# Fitting a nanobody to a HicB family antitoxin

This site mixes greasy and charged chemistry. Aromatic and aliphatic side chains lie among lysines and glutamates, on a surface made of helix, strand and loop. A binder has to cover the nonpolar parts while offering partners to any polar groups it shields from water.

The target is a type II toxin-antitoxin system HicB family antitoxin from Campylobacter cuniculorum, possibly a single domain of it, and the binder is a nanobody. All structures and binding changes here are computed predictions, not experimental observations.

Target sequence: MKKGQKYYTSLPYKMIVQKIEKSKYNEEEFVAFYKEYPKITGIGKSEVKAITELKKAFKEFIEQCLKNNVEIKEPILKEKKVKVMILMRQNTLKRIGEKVSNRSKFLDLAANYILDRGINLETD

Starting nanobody: QVQLQESGGGLVQPGGSLRLSCAASGSLFKFYTLGWYRQPPGKQREWVATINSNGRTKYADSVKGRFAISRDNAKNTVYLQMNDLKPEDTAVYYCNADLGHDESWGQGTQVTVSS

Folding the sequences together gives this model.
Amino acid sequence: MKKGQKYYTSLPYKMIVQKIEKSKYNEEEFVAFYKEYPKITGIGKSEVKAITELKKAFKEFIEQCLKNNVEIKEPILKEKKVKVMILMRQNTLKRIGEKVSNRSKFLDLAANYILDRGINLETD
Amino acid sequence: QVQLQESGGGLVQPGGSLRLSCAASGSLFKFYTLGWYRQPPGKQREWVATINSNGRTKYADSVKGRFAISRDNAKNTVYLQMNDLKPEDTAVYYCNADLGHDESWGQGTQVTVSS
Repeated sequence: MKKGQKYYTSLPYKMIVQKIEKSKYNEEEFVAFYKEYPKITGIGKSEVKAITELKKAFKEFIEQCLKNNVEIKEPILKEKKVKVMILMRQNTLKRIGEKVSNRSKFLDLAANYILDRGINLETD
Repeated sequence: QVQLQESGGGLVQPGGSLRLSCAASGSLFKFYTLGWYRQPPGKQREWVATINSNGRTKYADSVKGRFAISRDNAKNTVYLQMNDLKPEDTAVYYCNADLGHDESWGQGTQVTVSS
């Protein structure tokens, strides 16, 4: 099922709102942008206006990406860690412990290294 | 992914003017921050000018007041008007389109300022 406009606009992109300093002849302005797409901005004379303009621009951006089949980057969410029980050879655990103090972290990094590179460790 | 093609480079005398153009592919042009960079002979690529999606511009100190960046979203084109050219402006000029995590570069166009 293809992800649509409502899916992307509901994702927890991290919004940043900043005051823009201008010359003494200009009024105070604000810029809003999402951390994941810092070049898509909303600008206004208040934080609310800048945020409103950002949401409009981002909605239009999502629409164009979907129309043209352009991949939309999703925000990086903190991954939930779960406890699992595994069986390992005692010597393997000893060797890991000689290298690192955090065995769970080591195993997670090693597994992702293999998965990310598509390394086949099993024989049929 | 946007593809970029620069044009308008050439040989010009000191004090002369030149206008660079960069044509972009795709319907996402209006969302990109567009820029011009240059690589002088034997030197690393350096930033020249930027225009964001809201039309706001910034310039390197070395070109401020002499160069003007602009964009035409209807034509998917970014321009660099270069006035009062100096020998130190001699470089290959590159067009850049940046969406934060997606960045594209053109092949470059040669600008030579010489008597």

Numbering is sequential along each chain and follows no antibody scheme. Mutations are always in the binder, whose binding loops are CDR1, CDR2 and CDR3. Each design is built on and compared with the incumbent, the best design so far.

## 1. p.Phe31Leu/p.Thr33Tyr

In CDR1, Phe31 rests on the target's helical Glu60, Phe61 and Gln64, and Thr33 on its Lys39. The predicted effect is strongly negative. No reliable pose emerges, so lost aromatic packing and crowding by tyrosine are only possibilities.

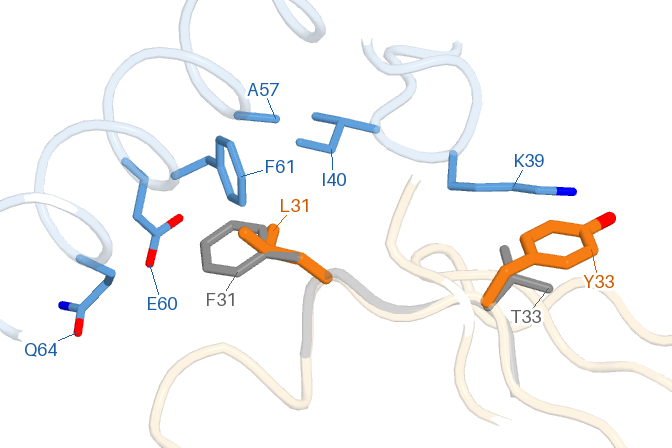
p.Phe31Leu/p.Thr33Tyr laid onto the earlier pose near target Lys39, Glu60, Phe61 and Gln64, with old side chains gray, new ones orange and target residues blue. Throughout, dashed lines are the polar contacts of just the one model drawn; the discussion ignores those that don't recur across predictions.

## 2. p.Asn54Tyr/p.Gly100Trp

Asn54 in CDR2 hydrogen-bonds to target Thr41 and lies against Ile43; Gly100 in CDR3 grazes target Pro38 and Lys39. This design scores far below the incumbent. Its placement is uncertain, though either large ring may demand more room than is available.

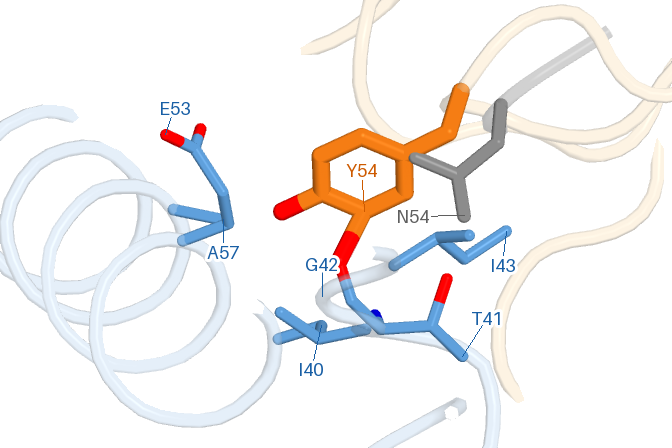
p.Asn54Tyr beside target Thr41 and Ile43.

## 3. p.Asp98Tyr/p.Leu99Phe

In CDR3, Asp98 forms a salt bridge with target Lys39, and Leu99 sits against target Ile40 and Phe61. The pair is predicted to diminish binding sharply. The complex cannot be modelled with confidence, but tyrosine cannot replace the negative charge, and phenylalanine may fit differently from leucine.

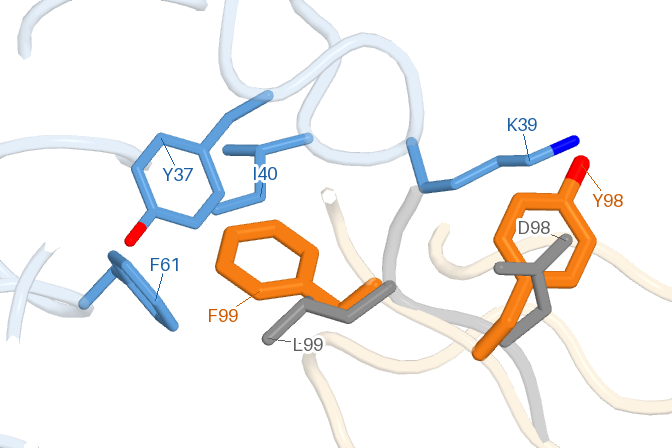
p.Asp98Tyr/p.Leu99Phe laid onto the earlier pose near target Lys39, Ile40 and Phe61.

## 4. p.Ser27Gly/p.Leu99Ile

Ser27 in CDR1 hydrogen-bonds to target Asn68, while Leu99 covers target Ile40 and Phe61. The design scores below the incumbent. There is no dependable pose to explain why; glycine removes a hydroxyl and may loosen the loop, while isoleucine branches closer to the backbone.

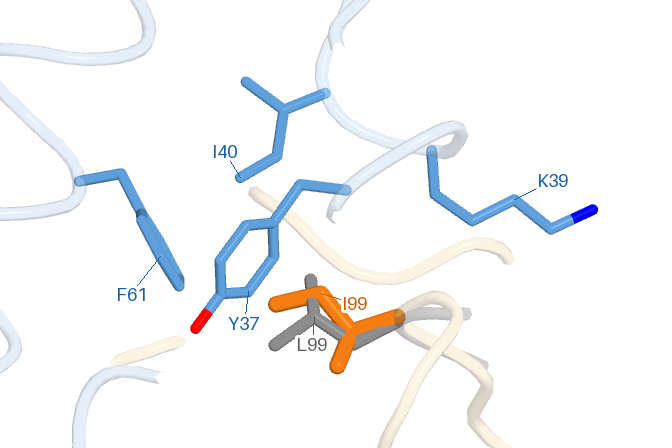
p.Leu99Ile beside target Ile40 and Phe61.

## 5. p.Thr33Val/p.Asn54Gly

Thr33 touches target Lys39, and Asn54 engages target Thr41 and Ile43. Here the predicted effect is heavily negative. The binding geometry is unresolved. Both mutations remove polar groups, and losing the amide that reaches Thr41 is one plausible cost.

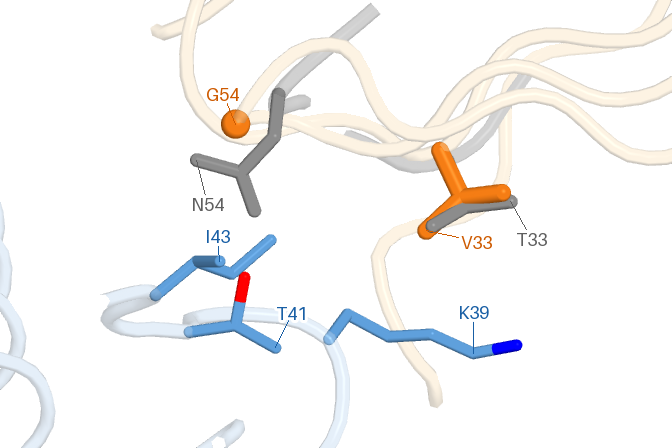
p.Thr33Val/p.Asn54Gly near target Lys39, Thr41 and Ile43.

## 6. p.Thr33Gln/p.His101Asn

Thr33 leans on target Lys39, and His101 in CDR3 on target Lys73. Together the mutations are predicted to boost binding, and both enter the new incumbent.

Gln33 keeps the Lys39 contact. Asn101 hydrogen-bonds to the backbone of target Glu36, lies against Tyr37 and Lys73, and bonds to Lys73 through its own backbone. A small amide suits exposed loop backbone, which may outweigh the loss of binder Asp98's salt bridge. Neither mutation can take sole credit.

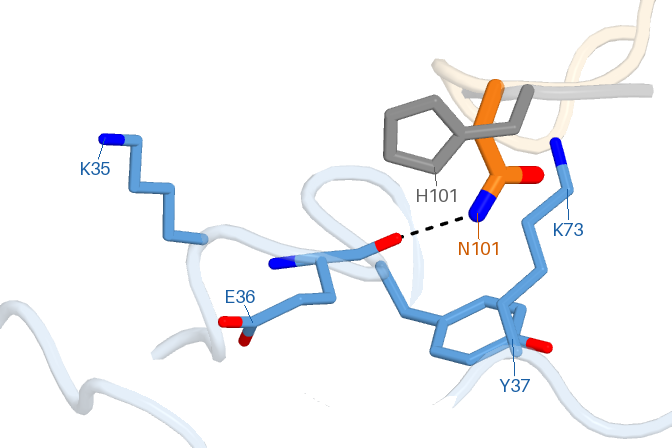
p.His101Asn among target Glu36, Tyr37 and Lys73.

## 7. p.Ser53Arg/p.Gly100Ser

Ser53 in CDR2 only brushes target Lys39 and Thr41, and Gly100 is similarly marginal at target Pro38 and Lys39. The predicted effect is positive, and this design becomes the incumbent, carrying both mutations forward.

Arg53 stretches over target Ile40 and Thr41 and hydrogen-bonds to the Thr41 backbone. Ser100 meets target Tyr37 and hydrogen-bonds to Lys73. Binder Asp98 regains its salt bridge, while Asn101 gives up its recent hydrogen bonds and Tyr37 contact. The gain probably comes from putting two nearly idle positions to work.

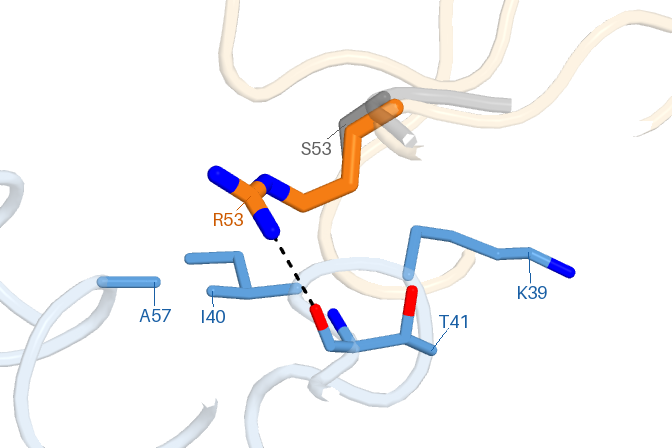
p.Ser53Arg beside target Ile40 and Thr41.

## 8. p.Phe31Tyr/p.Asp98Gly

Phe31 spans target Glu60, Phe61 and Gln64, and Asp98 pairs with target Lys39. The result scores well below the incumbent. Tyr31 holds only Phe61, and Gly98 scarcely reaches Lys39. Binder Lys30 loses its salt bridge to target Glu60, and Arg53 and Ser100 lose some packing. Broken charge pairs and reduced helix coverage probably both matter.

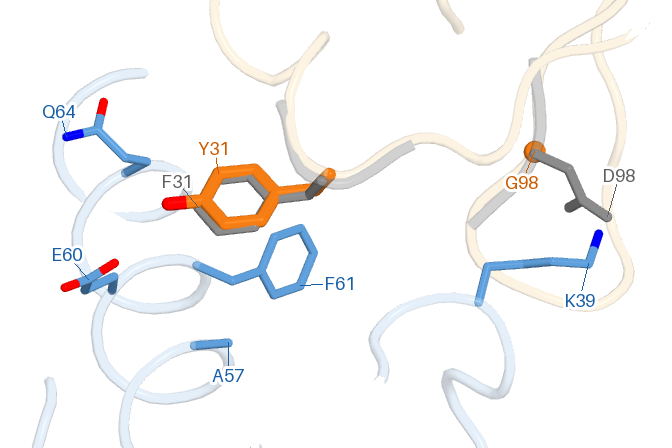
p.Phe31Tyr/p.Asp98Gly near target Lys39, Glu60, Phe61 and Gln64.

## 9. p.Phe31Tyr/p.Ser100Val

Phe31 lies on the target helix, while Ser100 contacts target Tyr37 and Lys73. These mutations are predicted to diminish binding greatly. No trustworthy pose results. Valine lacks serine's hydroxyl, and a second setback with Tyr31 casts suspicion on the ring's added hydroxyl without isolating it.

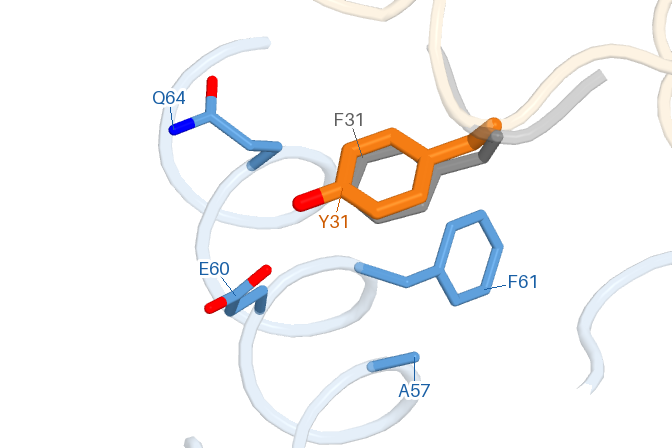
p.Phe31Tyr beside target Glu60, Phe61 and Gln64.

## 10. p.Ser27Glu/p.Asn52His

Ser27 hydrogen-bonds to target Asn68; Asn52 in CDR2 skims target Thr41 and Ile43. The predicted effect is markedly negative. Glu27 touches Asn68 without bonding. His52 lies against Thr41 and hydrogen-bonds to it and the Lys39 backbone, but binder Asn54 loses a hydrogen bond to Thr41, Arg53 its packing there, and Leu28 its contact with target Phe61. The new interactions seem to displace existing ones.

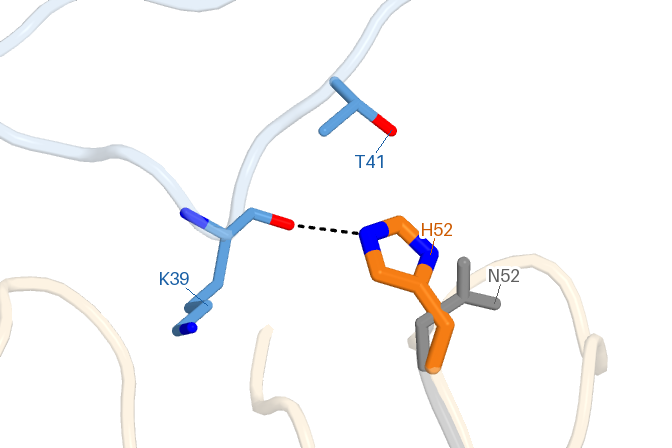
p.Asn52His near target Lys39 and Thr41, with the old binder laid onto the new pose.

## 11. p.Leu99Ala/p.Ser100Gly

In the incumbent, Leu99 covers target Ile40 and Phe61 and shares a backbone-to-backbone hydrogen bond with Lys39. Ser100 engages target Tyr37 and Lys73. The design scores far below it. Gly100 bonds to Lys73 through its backbone and binder Asn101 picks up Tyr37, but Ala99 makes only glancing contacts. Alanine is probably too short to cover the nonpolar patch.

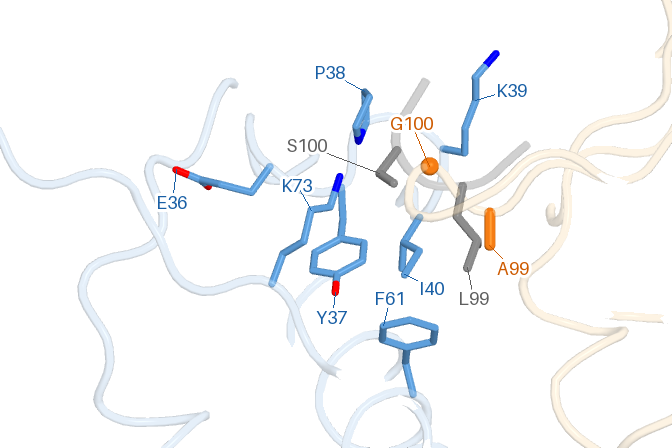
p.Leu99Ala/p.Ser100Gly near target Tyr37, Ile40, Phe61 and Lys73.

## 12. p.Gln33Thr/p.Arg53Ser

Both positions return to their starting residues, replacing Gln33 on target Lys39 and Arg53 on target Ile40 and Thr41. The reversal is predicted to diminish binding substantially. Thr33 still contacts Lys39, but Ser53 hardly reaches the target. Binder Leu28 loses Phe61, and Leu99 its backbone bond. The longer side chains may help seat the whole interface, though their shares remain unseparated.

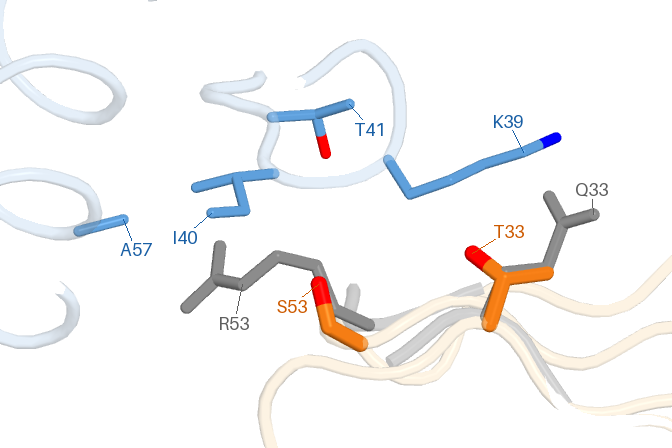
p.Gln33Thr/p.Arg53Ser near target Lys39, Ile40 and Thr41.

## 13. p.Leu99Thr/p.Asn101Tyr

Leu99 holds target Lys39, Ile40 and Phe61, whereas Asn101 now just grazes target Pro38 and Lys39. A large negative effect is predicted. Tyr101 lies against target Tyr37 and Lys73 and hydrogen-bonds to Glu71, while binder Ser100 trades its Lys73 bond for contact with Pro38. Thr99 leaves Ile40 and Phe61, a loss that the new peripheral contacts apparently cannot repay.

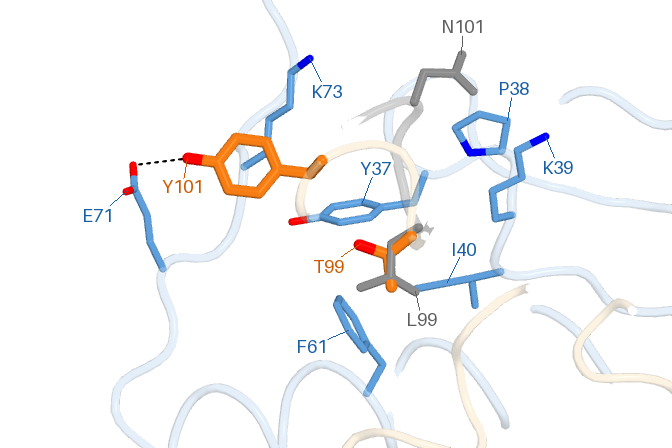
p.Leu99Thr/p.Asn101Tyr near target Tyr37, Ile40, Phe61, Glu71 and Lys73.

## 14. p.Leu28Thr/p.Phe31Trp

Leu28 in CDR1 nestles among target Phe61, Gln64, Cys65 and Val70, with Phe31 on the same helix. This pair scores much below the incumbent. Trp31 reaches target Ile40, Ala57, Glu60 and Phe61 and hydrogen-bonds to Gln64, but Thr28 keeps only Val70. Binder Ser27 swaps its Asn68 hydrogen bond for a backbone bond to Gln64, and Arg53 loses its packing. Threonine may underfill its niche while tryptophan shifts its neighbours.

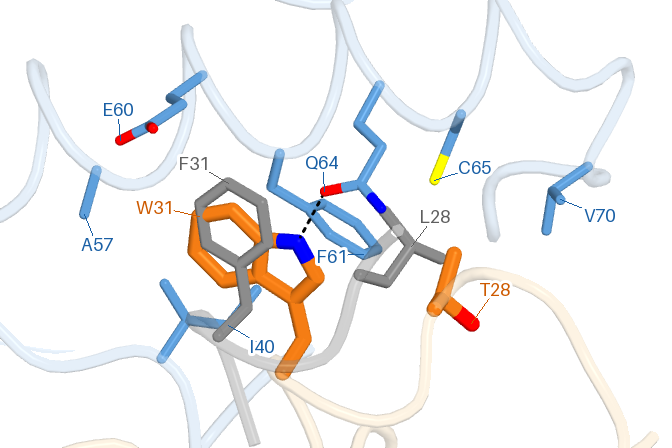
p.Leu28Thr/p.Phe31Trp near target Ile40, Phe61, Gln64, Cys65 and Val70.

## 15. p.Lys30Ser/p.Phe31Arg

Lys30 in CDR1 forms a salt bridge with target Glu60, which Phe31 also touches, along with Phe61 and Gln64. The predicted effect is severely negative. The model finds no convincing arrangement. Moving the positive charge along by one residue may sacrifice both the charge pair and the aromatic packing.

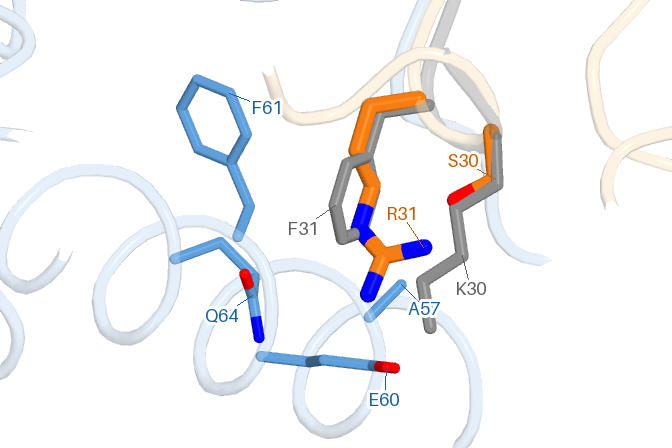
p.Lys30Ser/p.Phe31Arg laid onto the earlier pose near target Glu60, Phe61 and Gln64.

## 16. p.Asn54Phe/p.Leu99Ile

Asn54 hydrogen-bonds to the side chain and backbone of target Thr41 and touches Ile43; Leu99 engages target Lys39, Ile40 and Phe61. The combination is predicted to diminish binding considerably. Ile99 preserves leucine's contacts. Phe54 rests on Thr41 and Ile43 without hydrogen bonds, and binder Arg53 loses its packing, although Arg56 escapes the like charge of target Lys22. The contacts point toward the missing amide, but isoleucine is not cleared.

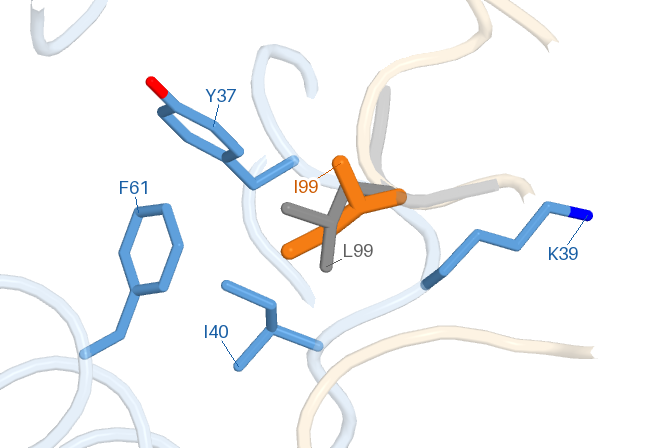
p.Leu99Ile near target Lys39, Ile40 and Phe61.

## 17. p.Phe31Glu/p.Asp98Gly

Phe31 covers target Glu60, Phe61 and Gln64, and Asp98 balances target Lys39. The design scores far below the incumbent. Its pose is too uncertain to read, but an acid near Glu60 could be repelled, and glycine offers Lys39 no countercharge.

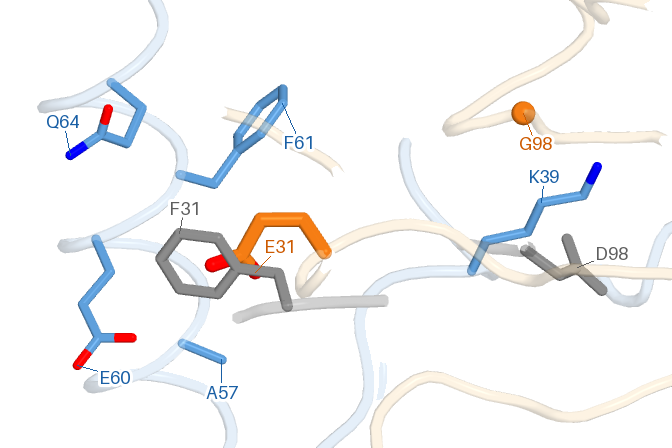
p.Phe31Glu/p.Asp98Gly laid onto the earlier pose near target Lys39, Glu60 and Phe61.

## 18. p.Ser27Tyr/p.Leu28Tyr

Ser27 bonds to target Asn68, and Leu28 fits among target Phe61, Gln64, Cys65 and Val70. The predicted effect is strongly negative. The nanobody adopts a different pose, with Tyr27 on target Phe61 and Gln64 and Tyr28 on Lys39, Ile40 and Phe61. The adjacent rings may be too bulky for the original fit.

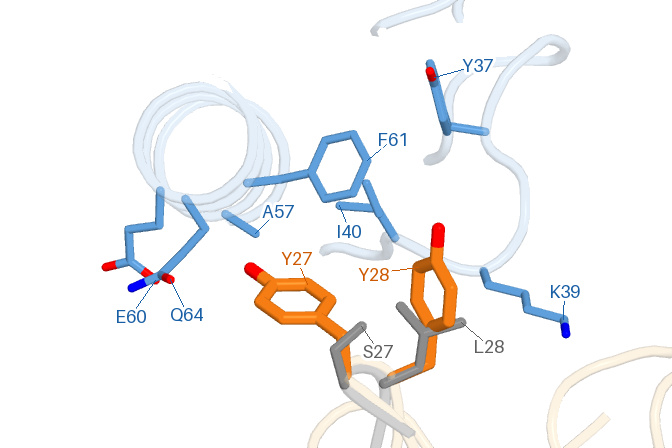
p.Ser27Tyr/p.Leu28Tyr near target Lys39, Ile40, Phe61 and Gln64, with the old binder laid onto the new pose.

## The resulting design

Design 7 is the overall best, carrying p.Thr33Gln/p.Ser53Arg/p.Gly100Ser/p.His101Asn. It scores far above the starting nanobody, and its predicted interface has moderate confidence.

Final nanobody: QVQLQESGGGLVQPGGSLRLSCAASGSLFKFYQLGWYRQPPGKQREWVATINRNGRTKYADSVKGRFAISRDNAKNTVYLQMNDLKPEDTAVYYCNADLSNDESWGQGTQVTVSS

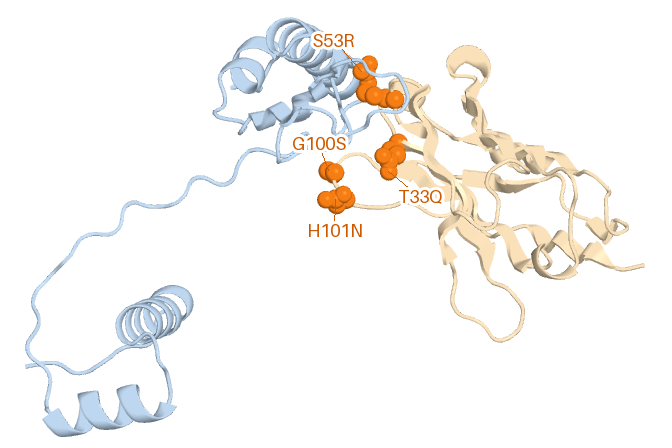
The whole final complex, with the target pale blue, the binder pale orange and side chains that differ from the start as orange spheres.

## What this target wants

The predictions favor nonpolar side chains of the right size around target Phe61: binder Leu28 toward Cys65 and Val70, Phe31 along the helix, and Leu99 toward Ile40. Around them, the preferred design pairs binder Lys30 with target Glu60, Asp98 with Lys39, and Arg56 with Glu29, though Arg56 is never varied.

At target Thr41, the predictions favor a long, hydrogen-bonding Arg53 beside the compact amide of Asn54. Small hydroxyls suit the edges, with binder Ser27 at target Asn68 and Ser100 at Lys73. Binder Gln33 and Asn101 arrive together in an improved design, but their separate value is unknown.

The predictions argue against shrinking Leu28 or Leu99, replacing Phe31, removing charge partners, or trading hydrogen-bonding groups for bulky rings. New contacts often come at the expense of established ones. Because every design changes two residues, these preferences are inferences from pairs.